# Designing a nanobody against an Asp23 family protein

The target is an Asp23 family protein from Pseudonocardiales, or possibly one domain of it.

Target sequence: MGAADRDPADGADPTEFAEVVARAVTEHPAVARLDGGPHGVIATHLPGRRVVGVRALERGEPVEVGVVLRWGHSLPRVADELRERVRAVAGHVPVDVTITGVTAPTEETDGSGHPS

Starting nanobody, numbered sequentially along the chain: DVQLVESGGGLVNPGGSLRLSCAASGRTLSSYSTGWFRQAPGKEREFVVAITPSGLITDAVSLEGRFTISRDNAKNTVYLQINSLRPEDTAVYYCASGGESPLTDLPDEGYYDYWGQGTLVTVSS

The predicted pose of the binder on its target:
């Protein structure tokens, strides 16, 4: 399935919603990566593969996300900010944020994707 | 010239863990998708896990979440953490780098421009 704009009759990419949620999560500067949590269970299951770190089956249903955060951030504040970002794309649904770890300090650079 | 060099393979006991590394030169891995594939003796190469520039991750369902990818931008290196190793995980593991693609495309070898030469993981039986 392609990602290009198409007539609805051409079929939609079945991972589009989970990918949109995952992208909203990874855009937060404190997020180092998505993570499936203990036993890898936080995921969206698709035929033959998974979207890791986000359980998001369809809009209007509860969402679960698993993340590793960069060090140096308030965990409660980041969790609240992540819930807001997810609700912006998923609607007014319960969002469960699991922080599975925090990275060690990294070299800072000026540029997108880094905590500064 | 883009080069990808895998390392960290070796002989390991069942139930053990192993971390593979994919160090890149000539390309900043944080700006491209990186995937891990493996090829067991006598079988076709199969998808394991991949990460996008933005940090989205997709993996193969059959591997039951035992394979975790991560990226260290300061070292321009992507890792594969393999847990709960089984004899059927014995394979040559390859890293591959390709441009930005939808998650649905990352399991397809055709979306990767550059490949490492592989590192052998042997799980004793």
């Amino acid at each position: 399935m392609g990602a290009a704009d198409r007539d609805p009759a051409d079929g939609a990419d079945p991972t589009e919603f989970a990918e949109v949620v995952a992208r909203a999560v990874t855009e937060h500067p404190a997020v180092a990566r998505l993570d499936g949590g203990p036993h890898g269970v936080i995921a969206t299951h698709l035929p033959g593969r998974r979207v890791v770190g986000v359980r998001a089956l369809e809009r209007g249903e509860p969402v679960e996300v698993g993340v590793v955060l960069r060090w140096g951030h308030s965990l409660p504040r980041v969790a609240d900010e992540l819930r807001e970002r997810v609700r912006a794309v998923a609607g007014h649904v319960p969002v469960d944020v699991t922080i599975t770890g925090v990275t060690a300090p990294t070299e800072e650079t000026d540029g997108s994707g880094h905590p500064s | 010239d883009v080069q990808l060099v895998e390392s960290g393979g070796g002989l390991v006991n069942p139930g053990g863990s192993l971390r593979l590394s994919c160090a890149a030169s000539g390309r900043t891995l944080s700006s491209y998708s990186t995937g891990w594939f493996r090829q067991a003796p006598g079988k076709e190469r199969e998808f394991v896990v991949a990460i996008t520039p933005s940090g989205l991750i997709t993996d193969a369902v059959s591997l039951e979440g035992r394979f975790t990818i991560s990226r260290d931008n300061a070292k321009n290196t992507v890792y594969l953490q393999i847990n709960s190793l089984r004899p059927e995980d014995t394979a040559v593991y390859y890293c591959a780098s390709g441009g930005e693609s939808p998650l649905t495309d990352l399991p397809d070898e055709g979306y990767y421009d550059y490949w490492g030469q592989g590192t052998l993981v042997t799980v004793s039986s």

All structures and binding effects here are computed, so however believable, they remain unmeasured.

## CDR3 and the CDR2 strand

What happens when the binder changes S to A at position 101 and P to V at 107? S101 has no steady contact, and P107 grazes target R49. The variant is predicted to bind more tightly and becomes the reference, the design that further mutations build on. V107 replaces binder T104 in packing against R49, which may explain the gain, though neither mutation is tested alone.

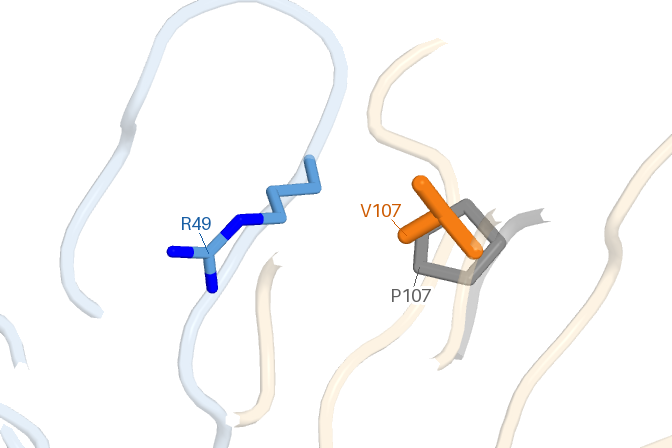
P to V at 107 beside target R49, with the old side chain gray, the new one orange and target residues blue. Throughout, dashed lines are the polar contacts of just the one model drawn; the description keeps to bonds found in a majority of the models.

How does I to W at position 57 fare? I57 packs against target V52 and shares a backbone hydrogen bond with it. The mutation is predicted to be very harmful. No reliable pose emerges, perhaps because the large ring cannot fit beside the paired strands.

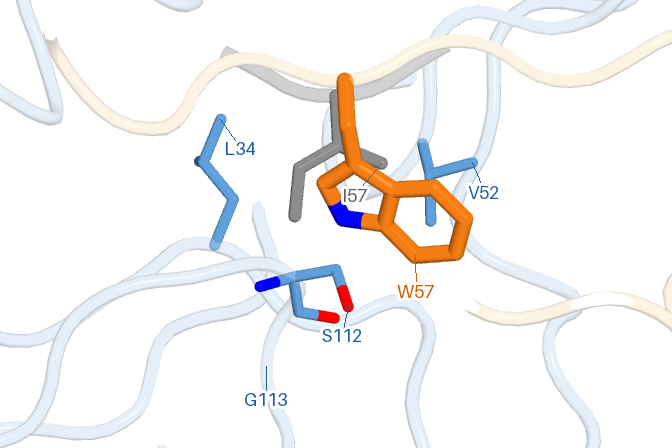
I to W at 57, with target L34 and V52.

What about I to A at 57, with P to H at 53 and P to G at 102? Besides I57's hold on target V52, P102 brushes target E19, while P53 has no steady partner. Predicted binding is much weaker. A57 keeps both V52 contacts, but the pose shifts and binder S54 loses its bond to target T26. Replacing two prolines may loosen the loops.

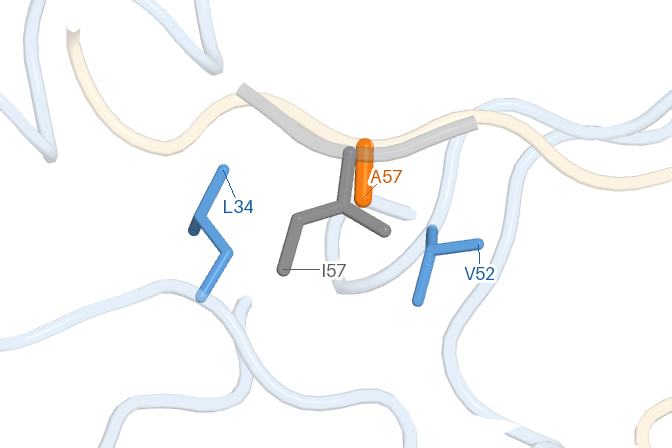
I to A at 57, with target L34 and V52.

What does E to R at position 100 do? E100 forms a salt bridge with target R23. The mutation is predicted to be helpful, and this variant becomes the reference. In a shifted pose, R100 packs against target D10 and G11. Shedding a negative charge near this acidic stretch may outweigh the lost bridge.

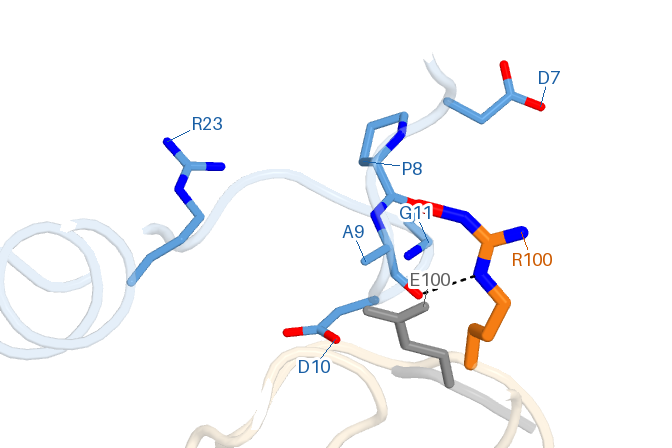
E to R at 100, with target D10, G11 and R23.

## CDR2 and the neighboring helix

What follows from S to I at 54, D to Q at 59 and A to H at 101? S54 hydrogen-bonds to target D10 and T26, and A101 to D10's backbone. D59 packs on target R50 and V52, with a backbone bond and salt bridge to R50. The variant is predicted to bind far more weakly. In a different pose, I54 meets target A22 and R23, H101 loses contact, and neutral Q59 keeps only hydrogen bonds to R50. The lost polar contacts may all contribute.

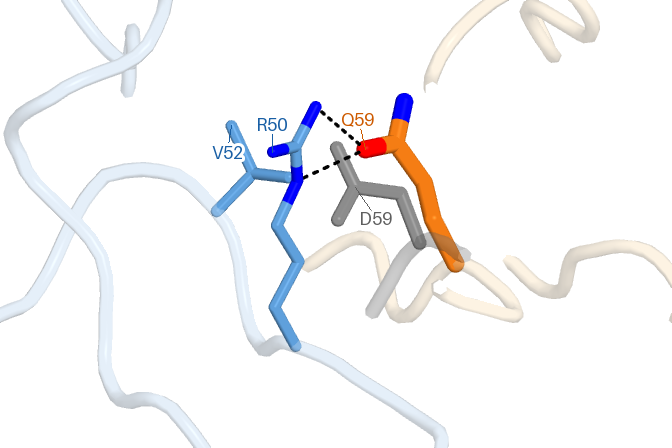
D to Q at 59, with target R50 and V52.

And S to N at 54, L to M at 56 and T to R at 104? S54 bonds to target D10 and T26, L56 packs on target E19, A22 and R23, and T104 skims E19 and R49. Tighter binding is predicted, making this the new reference. N54 and R104 make only glancing contacts, while M56 lies along target A22, R23 and T26. As the pose shifts, binder R100 leaves target D10 and G11, binder G55 pairs backbones with target L34, and binder I51 and I57 reach target R33. This fuller seating of CDR2 probably helps, but no single mutation can take the credit.

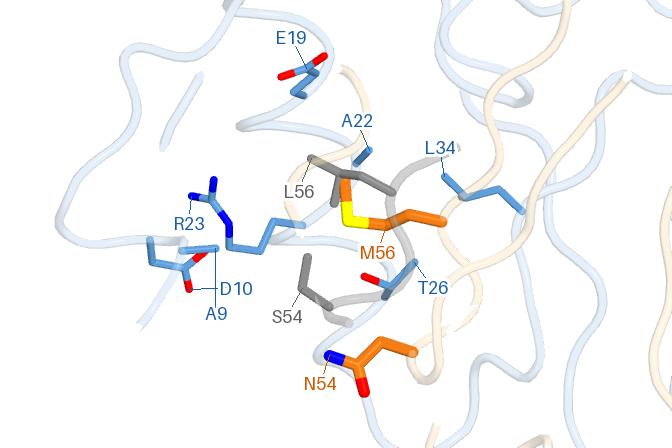
L to M at 56 and S to N at 54, with target D10, A22, R23 and T26.

## CDR3 and CDR1

How do R to M at 100 and Y to P at 111 affect binding? R100 now just grazes target R6, against which Y111 packs. The pair is predicted to be harmless, without improving on the reference, which stays. Neither new residue holds a steady contact, so R6 seems dispensable.

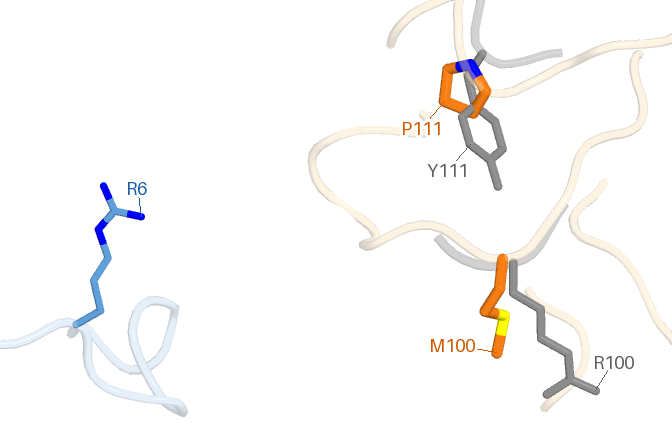
R to M at 100 and Y to P at 111, with target R6.

What of S to R at 30, L to R at 103 and Y to V at 111? S30 hydrogen-bonds to target D110, L103 packs on target E19 and V51, and Y111 on R6. The model predicts much weaker binding. All three positions lose contact, and binder M56 slips off target R23 and T26. Putting a charge where leucine covered V51 is a plausible cause.

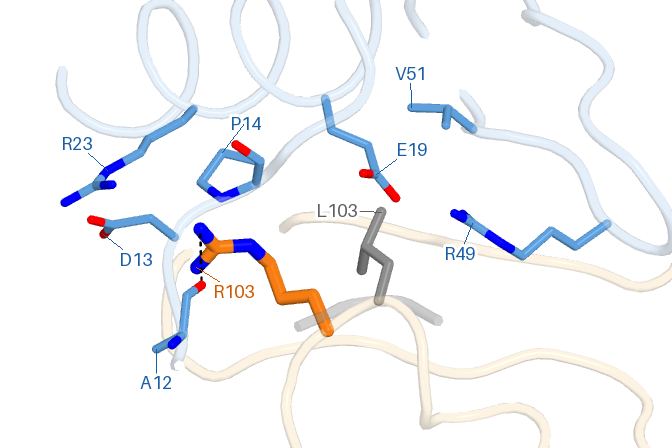
L to R at 103, with target E19, R49 and V51.

What comes of L to N at 103, R to N at 104 and V to F at 107? L103 rests on target E19 and V51, R104 brushes target D13, E19 and R49, and V107 packs on R49. Together they are predicted to be strongly harmful. The pose shifts; N104 bonds to D13's backbone and F107 retains R49, but N103 has no steady partner. Again, 103 seems to need a hydrophobic side chain.

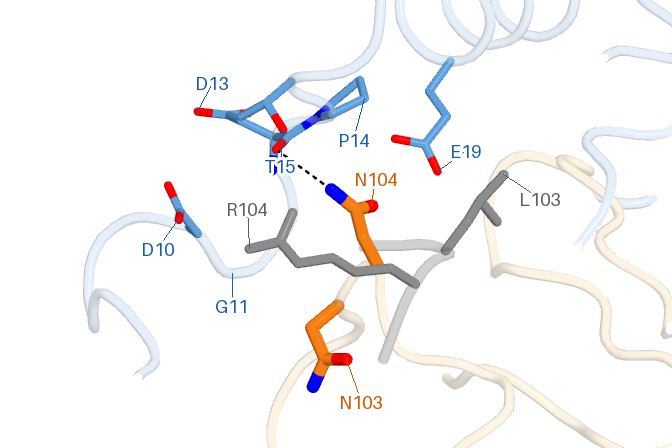
L to N at 103 and R to N at 104, with target D13 and E19 and the old binder laid onto the new pose.

## Along CDR2

What does D to R at position 59 do alone? D59 pairs with target R50 through both backbone and charge, and packs on V52. The variant is predicted to bind far more weakly. It finds no dependable pose, probably because attraction to R50 becomes repulsion.

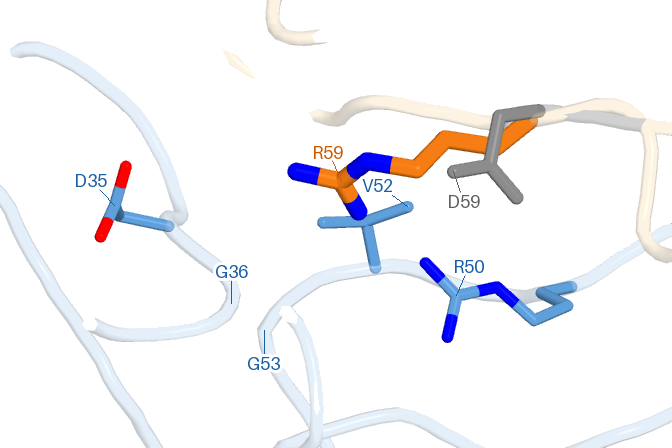
D to R at 59, laid onto the earlier pose, with target R50 and V52.

How about I to Y at 57 with R to D at 104? I57 packs on target R33 and V52, while R104 skims target D13, E19 and R49. Predicted binding weakens sharply. Y57 keeps its V52 contacts but trades R33 for target L34, and D104 hardly makes contact. The ring may fit poorly, or the new acid may repel E19.

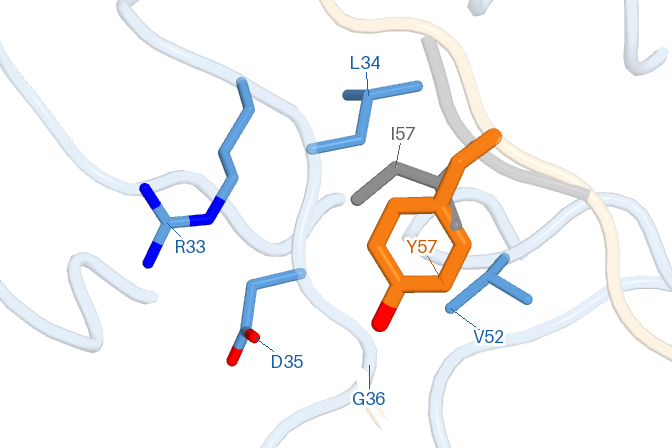
I to Y at 57, with target R33, L34 and V52.

What results from G to E at 55 and R to K at 104? G55 shares a backbone bond with target L34, and R104 has only its light contacts. The pair is predicted to be very harmful. K104 packs on target R49, but the L34 bond is gone, and binder I51 and I57 leave target R33. A side chain at 55 probably prevents close approach.

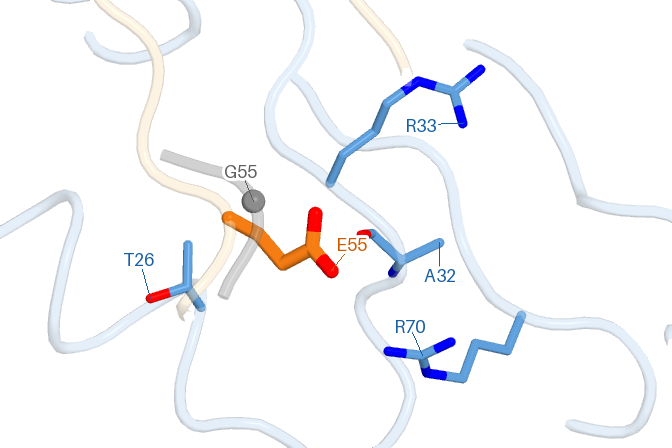
G to E at 55, with target T26, A32 and R33.

What if N becomes Y at 54, D becomes Y at 59 and P becomes A at 102? N54 grazes target T26, V31 and A32, D59 bridges to target R50, and P102 has no steady contact. Far weaker binding is predicted. With no trustworthy pose the cause is uncertain, though losing D59's charge fits the earlier variants.

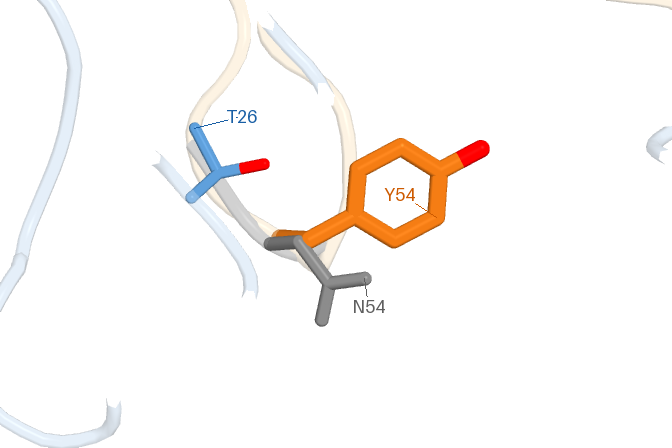
N to Y at 54, laid onto the earlier pose, with target T26.

And D to P at position 59? D59 supplies a salt bridge and a backbone bond to target R50. This mutation is predicted to do great harm. No convincing pose forms; proline lacks both the charge and the backbone NH, so it probably disrupts the strand pairing.

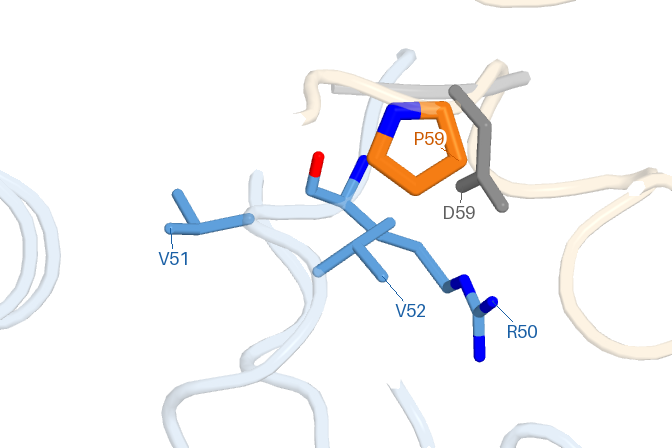
D to P at 59, laid onto the earlier pose, with target R50, V51 and V52.

## Around the rim

What is the effect of S to K at 30 and Y to S at 111? S30 bonds to target D110, and Y111 rests on target R6. Predicted binding is about the same, and the reference stays. Both contacts vanish, which suggests that L103 was the costly loss when all three positions changed together.

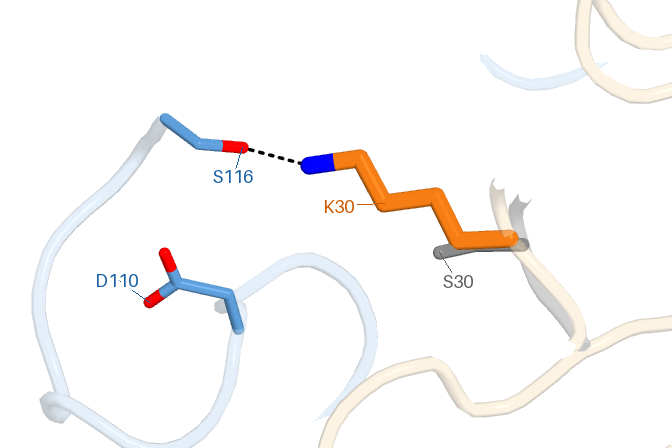
S to K at 30, with target D110 and S116.

How do N to K at 54 and R to L at 104 fare? N54 lightly touches target T26, V31 and A32, and R104 brushes target D13, E19 and R49. The variant is predicted to bind much more weakly. In a shifted pose, K54 packs on target D10 and L104 on R49, while binder N73 loses its backbone bond to target E107. These contacts do not clearly explain so large a drop.

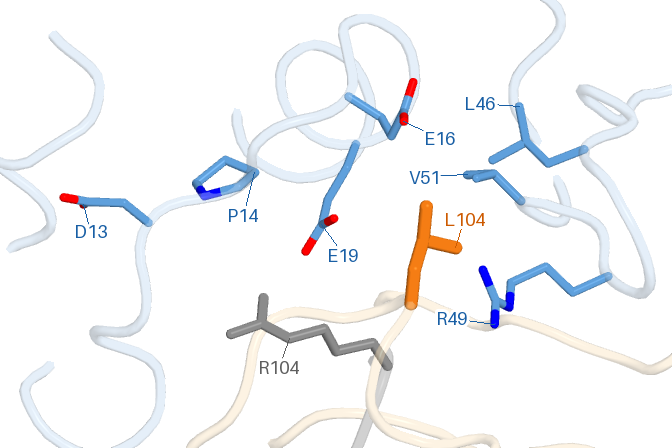
R to L at 104, with target D13, E19 and R49.

## What the target wants

The best design is the standing reference, predicted to bind far more tightly than the start. It carries N54, M56, R100, A101, R104 and V107.

Final sequence: DVQLVESGGGLVNPGGSLRLSCAASGRTLSSYSTGWFRQAPGKEREFVVAITPNGMITDAVSLEGRFTISRDNAKNTVYLQINSLRPEDTAVYYCASGGRAPLRDLVDEGYYDYWGQGTLVTVSS

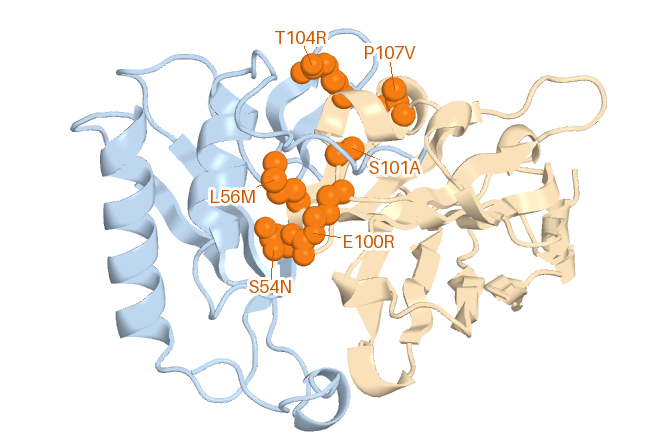
The final complex, with the target pale blue, the binder pale orange and side chains that differ from the start as orange spheres.

The predictions favor a CDR2 that pairs its backbone with target L34, R50 and V52. On the binder, that suggests glycine at 55, a medium aliphatic residue such as isoleucine at 57, and aspartate at 59 facing target R50. They also favor hydrophobic packing from binder M56 on the helix at target A22, R23 and T26, from L103 on target V51, and from V107 on target R49. Binder N54 and R104 are worth keeping, since every later variant replacing either fares badly, although always alongside other mutations. Binder positions 30, 100 and 111 appear more forgiving.

The clearest things to avoid in the binder are tryptophan at 57 and arginine or proline at 59. Combined mutations also warn against a side chain at 55 and polar or charged residues at 103.